Fitting a nanobody to molybdopterin adenylyltransferase

How does a protein grip a surface where oily side chains lie among charges of both signs? Covering the oily parts is favorable, but every charged group covered along with them gives up water and needs something in return. That is the problem posed by this largely helical site on molybdopterin adenylyltransferase from unclassified Candidatus Omnitrophota.

The target sequence is: MRAAVVTISDRSFRGERPDMSGPILQELLQGIDAEVIETALVPDDAMLIARSLVRLADAKCCEVILTTGGTGLSPRDVTPEATRQVIEKELLGVELALHQESLRHTPLAMLSRAVAGVRGRSLIINFPGSPKAVKECFAIVQPILGHAVKLLRNENPYAFHETSGTQTR

Our binder is a nanobody, and it starts as: QVQLVETGGGLVQAGGSLRLSCATSGFTSTNYYQGWYRQAPGKERELVASISSGGAANYADSVKGRFTISRDNAKNTISLEMNSLKPDDTAVYYCNILILPRGASDNWGQGTQVTVSS

Modelled complex:
């Protein structure tokens, strides 16, 4: 499983604050035997976020791209908008599962605008900015990552003998 | 095929102004970002200003309040109005377009030189 982590933070990009959440996502991905191809640090700019996601999906062939930061209500928070413009299918089930977990911890999770979706063979998921919330959200999506990647590779995860029309679709 | 043509560069004294223009053709998407990038000698290319197809503009911290990006939808052009120029603004300026969800992202023209003398 080829993975990437994108931290979206103006302050971290300017060197004013260390990135605490990106390294946590990298460590969590390595814990499920994902190869982290790249970690990227991007300011809260929609064109730069979208360009980074396109490059990681299309040029780097990353199968899982996790972002952290930029999902709130601040005027600079544009990660969801940039992500929606890059993806071809939205994964409402993943979004609901992540929001449900976050709501168990705080009603302020209602203000999150996180997106999950698919671009080609790449799964792209927005994570919150805080280290704690990153760990909570990863635990929710981790169980489905392997199966989703196999489906996106056009692989049959149920391994039938080849017959026309017998798929999990 | 997307084509990008930058114009308007030149030599100017510090405190002066320039207006760059970029004509873009060869695309039909309604979902895109356009931007001005710059590259000084020995440095990486950096985003200076961006504008969405919906007109939302964003700027690098180093140019906020001095530069203005604008778009003319009828002519498929973007402009960069550069005021209060500093020697540190000296670079080759490039326009670029990111077409979404799929399209051109790495099409760069030859750029236009901006030189700010002290």
């Amino acid at each position: 499983m080829r993975a990437a982590v994108v931290t979206i933070s103006d302050r971290s990009f300017r060197g004013e604050r260390p990135d605490m959440s990106g390294p946590i996502l990298q460590e969590l991905l390595q814990g499920i035997d994902a190869e982290v191809i790249e970690t990227a640090l991007v300011p809260d700019d929609a064109m730069l976020i979208a360009r980074s996601l396109v490059r990681l999906a299309d040029a780097k062939c990353c199968e899982v791209i996790l972002t952290t930061g930029g999902t709130g209500l601040s005027p600079r928070d544009v990660t969801p908008e940039a992500t929606r413009q890059v993806i071809e299918k939205e994964l409402l089930g993943v979004e609901l599962a992540l929001h449900q977990e976050s709501l168990r911890h705080t009603p302020l999770a209602m203000l999150s605008r996180a997106v999950a979706g698919v671009r080609g063979r790449s799964l792209i998921i927005n994570f919150p900015g805080s280290p704690k919330a990153v760990k909570e959200c990863f635990a929710i999506v981790q169980p489905i990552l392997g199966h989703a990647v196999k489906l996106l590779r056009n692989e049959n995860p149920y391994a039938f003998h080849e017959t026309s029309g017998t798929q999990t679709r | 095929q997307v084509q990008l043509v930058e114009t308007g560069g030149g030599l100017v004294q510090a405190g002066g102004s320039l207006r760059l223009s970029c004509a873009t053709s060869g695309f039909t998407s309604t979902n895109y970002y356009q931007g001005w990038y710059r590259q000084a000698p020995g440095k990486e290319r950096e985003l200076v200003a961006s504008i969405s197809s919906g007109g939302a503009a964003n700027y690098a911290d180093s140019v906020k309040g001095r530069f203005t990006i604008s778009r003319d939808n009828a002519k498929n052009t973007i402009s960069l109005e550069m005021n209060s120029l500093k020697p540190d603004d000296t670079a080759v300026y490039y326009c670029n377009i990111l077409i979404l969800p799929r399209g051109a992202s790495d099409n760069w023209g030859q750029g236009t030189q901006v030189t700010v003398s002290s």

Residues are numbered sequentially along each chain, not by an antibody scheme. All structures and outcomes here are computed predictions, plausible but untested by experiment.

In the starting model, the nanobody's framework and its binding loops, CDR1, CDR2 and CDR3, gather around the target helix bearing Met47 and Arg51. CDR1 also meets target Gln85, while CDR3 reaches target Asp58, Glu88 and Arg119. Each step mutates the best binder so far, which we call the reference.

We begin with p.Gly103Pro in CDR3, which is predicted to destabilize the complex greatly. The glycine has no stable target contact, yet with proline the model cannot place the binder reliably. This loop already contains Pro101, and a second backbone-locking ring so close may restrict it too much. The starting design remains the reference.

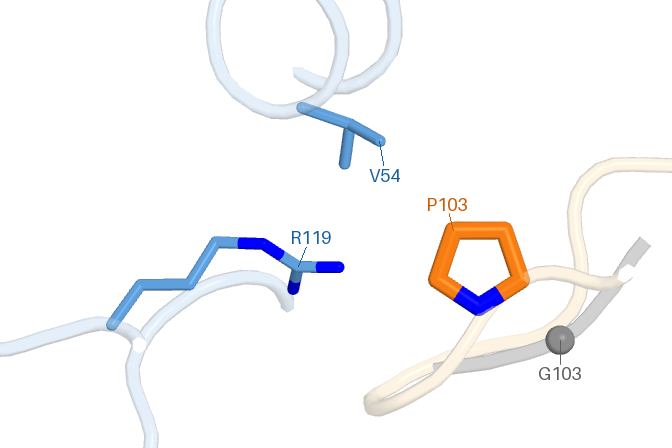
The p.Gly103Pro variant is laid onto the earlier pose near target Val54 and Arg119, with the old side chain gray, the new one orange and target residues blue. These views use one predicted model apiece and draw its polar contacts as dashes; a bond that most other predictions lack is treated as absent in the text.

Step two, p.Pro101Asp in the same loop, brings a large predicted gain. Both residues make a backbone hydrogen bond to target Arg119. Elsewhere, binder Tyr33 and Tyr37 gain packing against target Ala50 and Leu48 respectively, binder Asn31 trades its earlier contacts with target Gln85 for a bond to that residue's backbone, and binder Arg102 loses its salt bridge to target Asp58. A freer backbone may help, as may negative charge near target Arg119, although no salt bridge to it appears. Asp101 enters the reference.

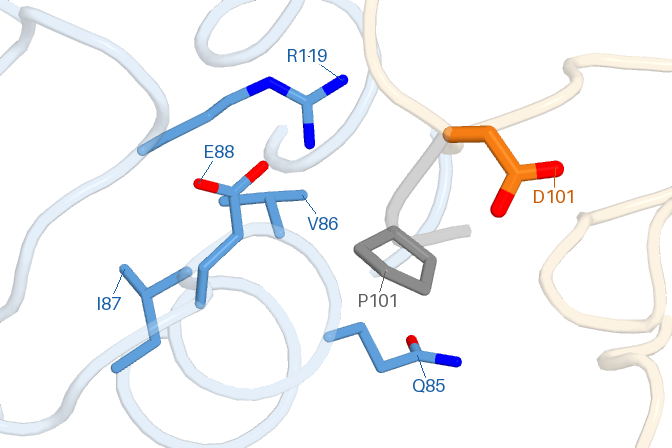
Here p.Pro101Asp is shown with target Gln85, Val86, Ile87, Glu88 and Arg119.

Step three combines p.Thr30Arg in CDR1 with p.Asp101Pro and p.Ala104Pro in CDR3, and is predicted to impair binding severely. No dependable pose emerges. In the reference, Thr30 has no lasting contact, while Ala104 rests on target Val54 and bonds through its backbone to target Asp58. The prolines could distort this loop, but we cannot apportion blame, and all three mutations are dropped.

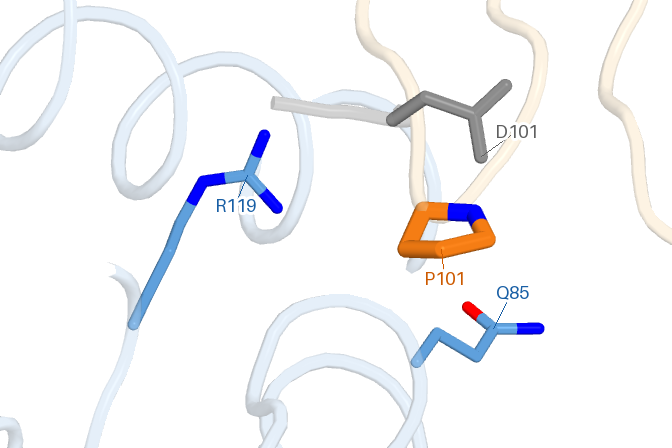
The mutation p.Asp101Pro appears beside target Gln85 and Arg119.

In step four, p.Gln34Ala in CDR1, p.Ser50Gly in CDR2 and p.Asp101Gly give a large predicted loss. Binder position 34 only grazes target Met47 either way, but position 50 loses its packing on that methionine, and position 101 its bond to target Arg119. The binder shifts, gaining CDR3 contacts with target Val54 while its framework Tyr37 leaves target Met47 and Leu48. That looks like a poor exchange, and the reference stands.

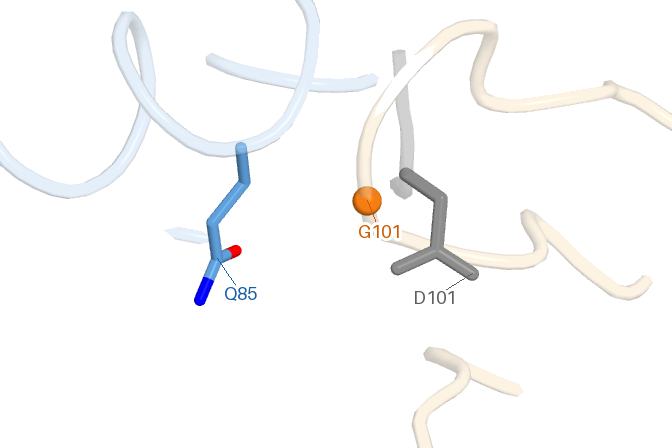
The old binder is laid onto the new pose to show p.Asp101Gly near target Gln85.

Step five, p.Gln34Asn, leaves predicted binding essentially unchanged. Both amides merely brush target Met47, which may be why length matters little here. Binder Leu47 loses contact with target Asp45 at no evident cost. The reference keeps Gln34.

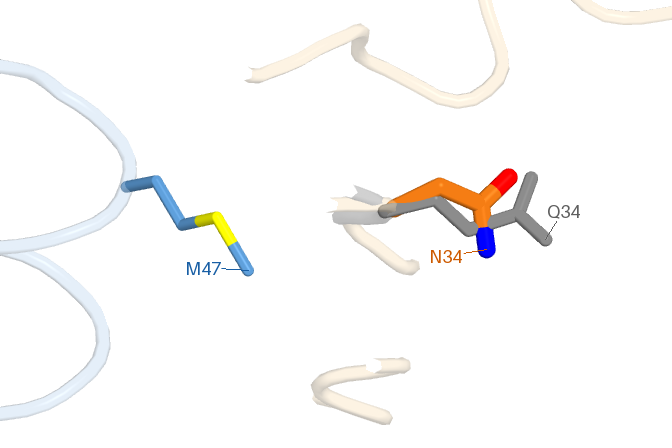
This view shows p.Gln34Asn with target Met47.

Step six joins p.Gly35Leu in CDR1 to p.Leu100Gln and p.Gly103Leu in CDR3, and is predicted to destabilize the complex markedly. In the reference, Gly35 hardly reaches target Met47, Leu100 nestles against target Ala50, Gln85 and Val86, and the Gly103 backbone bonds to target Asp58. The variant has no trustworthy placement and is discarded. Either bulk replacing glycine or a polar amide replacing leucine could be responsible.

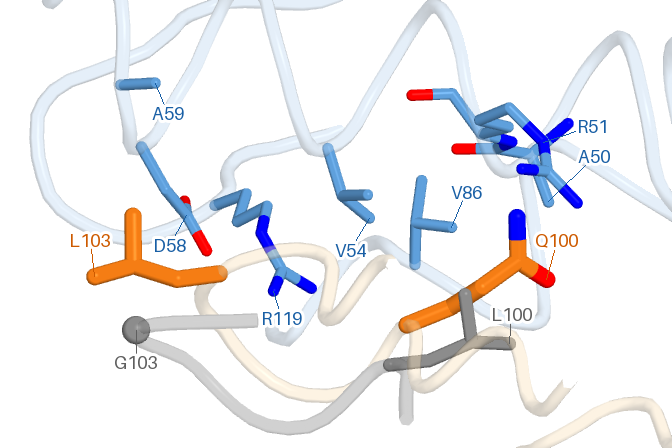
The mutations p.Leu100Gln and p.Gly103Leu are overlaid on the earlier pose, among target residues including Ala50, Val54, Asp58 and Val86.

Step seven, p.Leu100Met, is predicted to impair binding. Methionine keeps the packing on target Ala50 and Gln85 and the backbone bond to target Arg119, but misses target Val86. Binder Gly103 and Ala104 also lose contacts with target Asp58 and Val54 respectively, although binder Trp108 now meets target Arg51. Branched leucine seems to seat the loop better than a flexible, unbranched chain, and it stays.

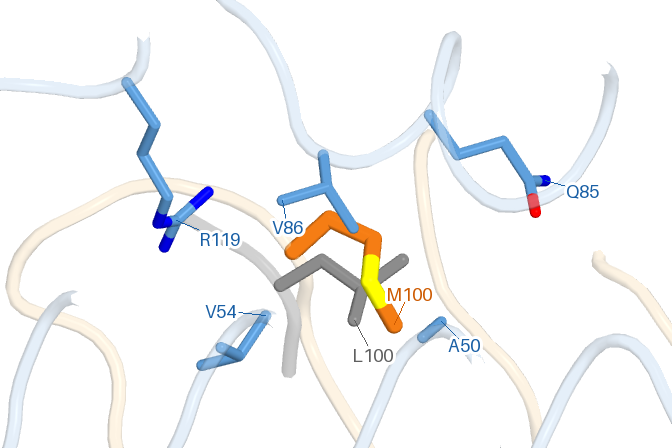
Target Ala50, Val54, Gln85, Val86 and Arg119 surround p.Leu100Met.

At the same position, step eight makes p.Leu100Asp, a large predicted loss. The model finds no convincing pose. A carboxylate in leucine's place would have to shed water beside target Ala50 and Val86, which probably offer little compensation. We again keep leucine.

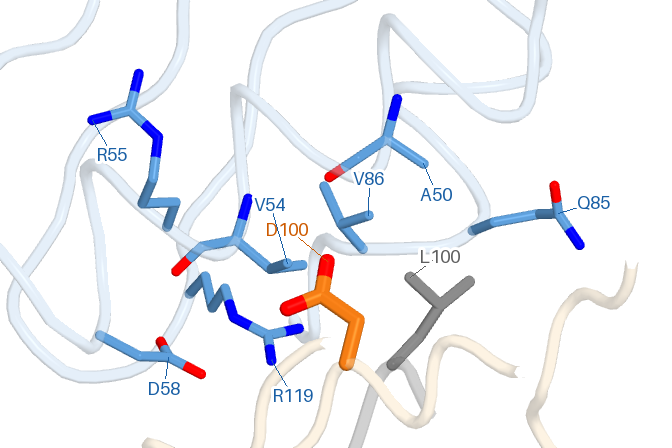
The p.Leu100Asp variant is laid onto the earlier pose near target residues including Ala50, Val54, Gln85 and Val86.

Step nine brings together p.Thr30Ser in CDR1, p.Ala56Gly in CDR2 and p.Asp101Pro, and is predicted to impair binding greatly. The pose becomes uncertain, and nothing is kept. Neither Thr30 nor Ala56 of the reference holds the target steadily, so suspicion falls on the proline, which reverses step two, though this combination does not isolate it.

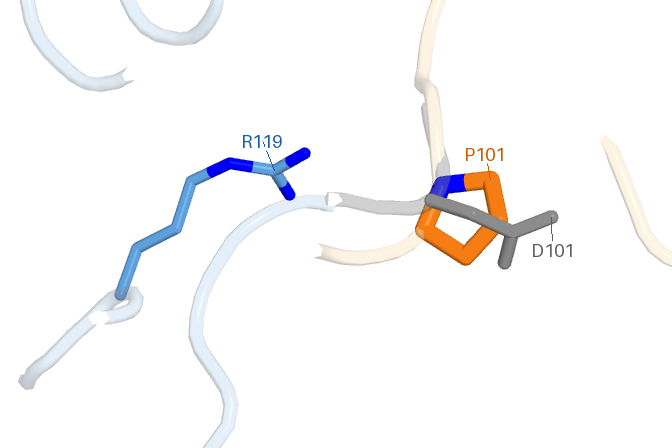
Here p.Asp101Pro is drawn next to target Arg119.

Step ten, p.Leu98Pro in CDR3, is predicted to destabilize the complex strongly. The leucine lies against target Met47 and Arg51, whereas the proline variant cannot be positioned with confidence. Proline has less reach and no backbone amide hydrogen, so both packing and loop shape may suffer. Leu98 remains.

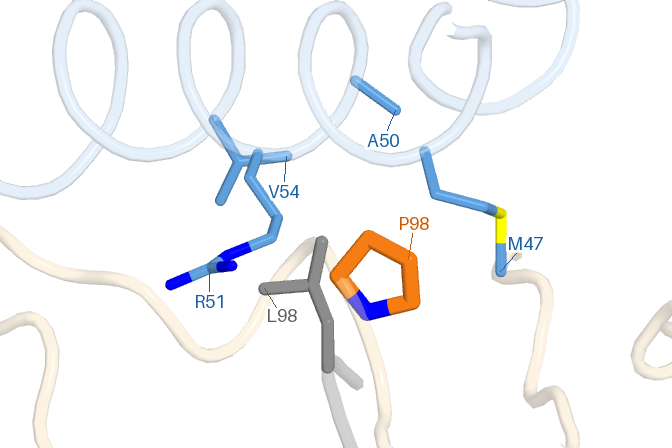
Overlaid on the earlier pose, p.Leu98Pro is shown with target Met47, Ala50, Arg51 and Val54.

Step eleven takes p.Asp101Gly alone, and the result is a predicted loss. The backbone bond to target Arg119 survives, and CDR2 gains contacts with target Asp45. However, binder Leu100 slips off target Val86, and binder Arg102 stops packing against target Glu88 and Gly120. Glycine may loosen the loop, or the missing charge may matter. The reference is unchanged.

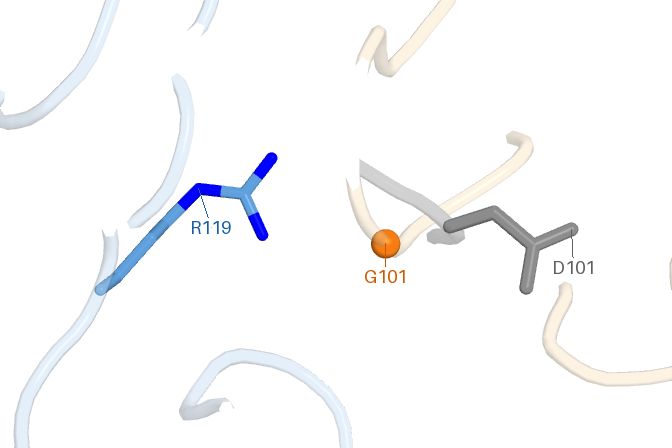
With the old binder laid onto the new pose, p.Asp101Gly appears beside target Arg119.

Step twelve, p.Asp106Glu in CDR3, is predicted to improve binding. Aspartate already forms a salt bridge with target Arg51; glutamate preserves it and also packs against the arginine, plausibly thanks to its extra methylene. Binder Leu47 trades target Asp45 for Met47, while binder Asn96 loses its hydrogen bond to target Arg51 and binder Tyr33 its contact with target Ala50. Glu106 joins Asp101 in the reference.

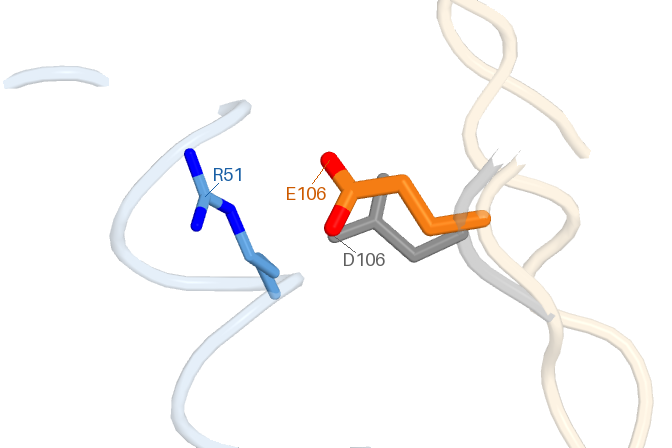
The mutation p.Asp106Glu is shown with target Arg51.

For step thirteen, p.Asp101Glu, the prediction is about neutral. Glutamate only skims target Arg119, without the backbone bond, and neighboring CDR3 residues lose contacts with target Val54 and Asp58. The contacts do not explain why this costs so little; perhaps retaining the charge is enough. The reference keeps Asp101.

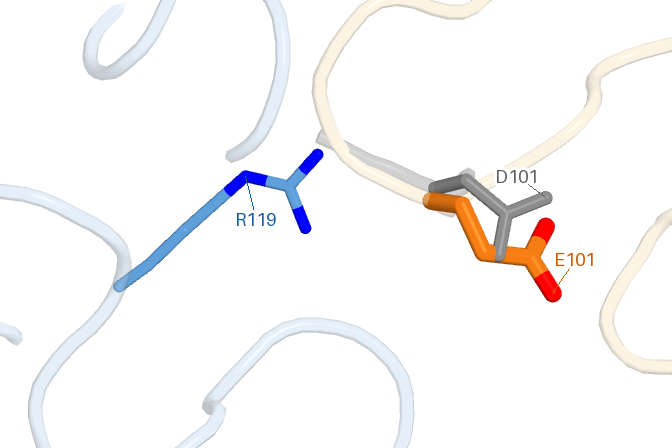
This close-up shows p.Asp101Glu and target Arg119.

Step fourteen, p.Tyr33Gly in CDR1, produces a large predicted loss. The tyrosine covers target Ala46, Met47 and Gln85 and hydrogen-bonds to that glutamine. Glycine holds none of these, and the binder adopts a different pose. This suggests that the ring with its polar tip anchors the binder, and we retain it.

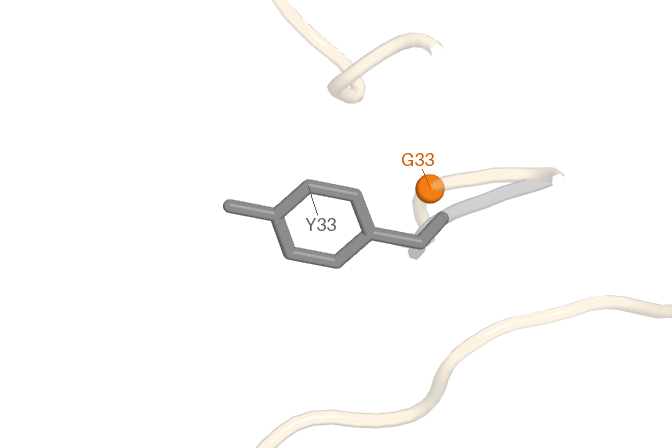
The old binder is laid onto the new pose at p.Tyr33Gly, with no target residue close enough to draw.

Step fifteen, p.Arg102His in CDR3, is predicted to destabilize the complex. Arginine lies against target Glu88 and Gly120 and forms a salt bridge with the glutamate. Histidine makes only glancing contacts, presumably because it is shorter and mostly uncharged. Arg102 stays.

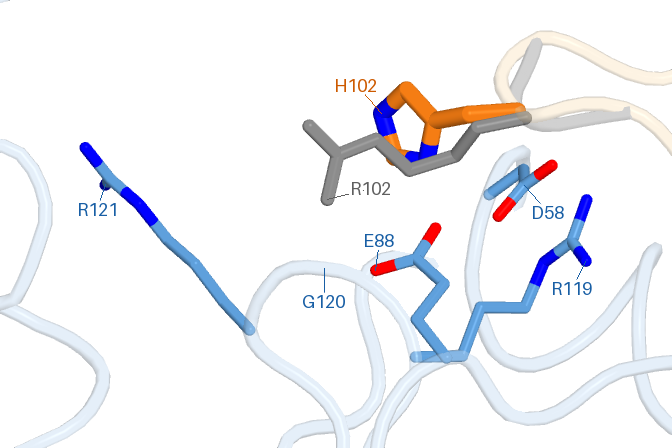
Target Asp58, Glu88, Arg119, Gly120 and Arg121 are drawn around p.Arg102His.

Step sixteen combines p.Gln34Asn, p.Asp101Glu and p.Gly103Pro, and is predicted to stabilize the complex. The contacts do not explain this: binder Asn34 just brushes target Met47, while positions 101 and 103 give up their backbone bonds to target Arg119 and Asp58 for faint contact. Recall that the first two mutations are each about neutral alone, and the third is a large predicted loss in the starting design. Proline at 103 may suit the loop once Pro101 is gone, but no single mutation can take the credit. All three enter the reference.

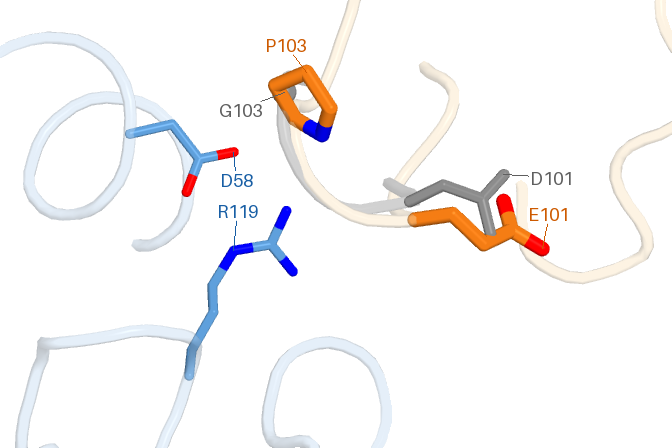
The mutations p.Gly103Pro and p.Asp101Glu appear with target Asp58 and Arg119.

Step seventeen, p.Ser50Ile in CDR2, is predicted to impair binding. Both residues sit against target Met47. Binder Tyr37 gains a hydrogen bond to target Arg51, but binder Tyr33, Leu47 and Leu100 lose packing on target Ala46, Leu48 and Val86 respectively. The bulkier side chain may prop the surfaces apart, and serine is retained.

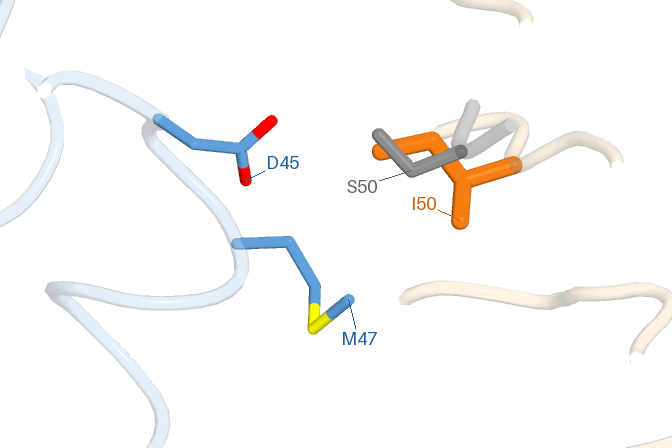
Here p.Ser50Ile is shown near target Asp45 and Met47.

Step eighteen, p.Ala104Leu in CDR3, gives a large predicted loss. Leucine keeps alanine's packing on target Val54 and backbone bond to target Asp58, and adds packing on target Arg55 and Asp58. Binder Arg102 also gains packing on target Glu88. These contacts do not account for the loss, though crowding charged groups with a greasy side chain is one possibility. Alanine stays.

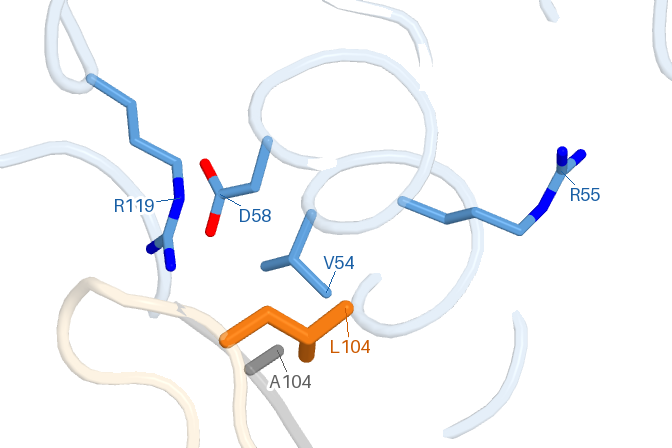
Target Val54, Arg55, Asp58 and Arg119 frame p.Ala104Leu.

The best design overall is therefore the reference from step sixteen. It differs from the start by p.Gln34Asn, p.Pro101Glu, p.Gly103Pro and p.Asp106Glu, which together give a large predicted gain and a confidently modelled interface.

Its sequence is: QVQLVETGGGLVQAGGSLRLSCATSGFTSTNYYNGWYRQAPGKERELVASISSGGAANYADSVKGRFTISRDNAKNTISLEMNSLKPDDTAVYYCNILILERPASENWGQGTQVTVSS

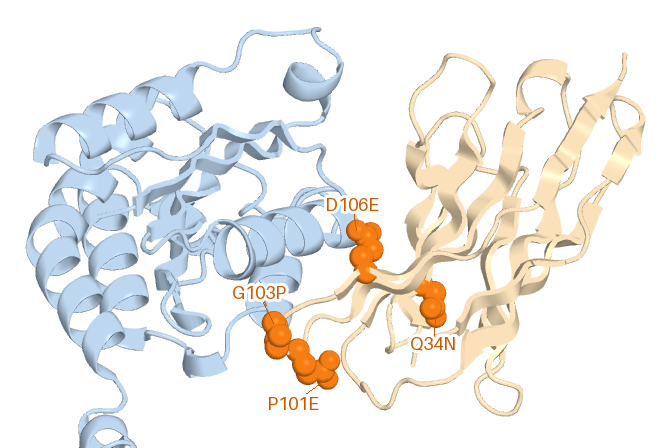
The whole final complex shows the target in pale blue and the binder in pale orange, with side chains that differ from the start as orange spheres.

So what does this target want? The predictions favor a closely fitted nonpolar center: an aromatic Tyr33 spanning target Met47 and Gln85, Leu98 against target Met47 and Arg51, and a branched Leu100 among target Ala50, Val54 and Val86, supported by the binder's framework Tyr37 and Leu47. Around that center they favor long, complementary charges, with binder Arg102 reaching target Glu88 and binder Glu106 pairing with target Arg51, along with either acidic residue at position 101, near target Arg119.

They also favor keeping binder Ser50 and Ala104 small, even where extra bulk adds contacts. They argue against removing the ring at 33, putting aspartate or even methionine at 100, replacing the arginine at 102 with histidine, and using proline at 98 or either proline or glycine at 101. Proline at 103 is favored only in the company of other mutations, so it has to be judged together with the loop around it.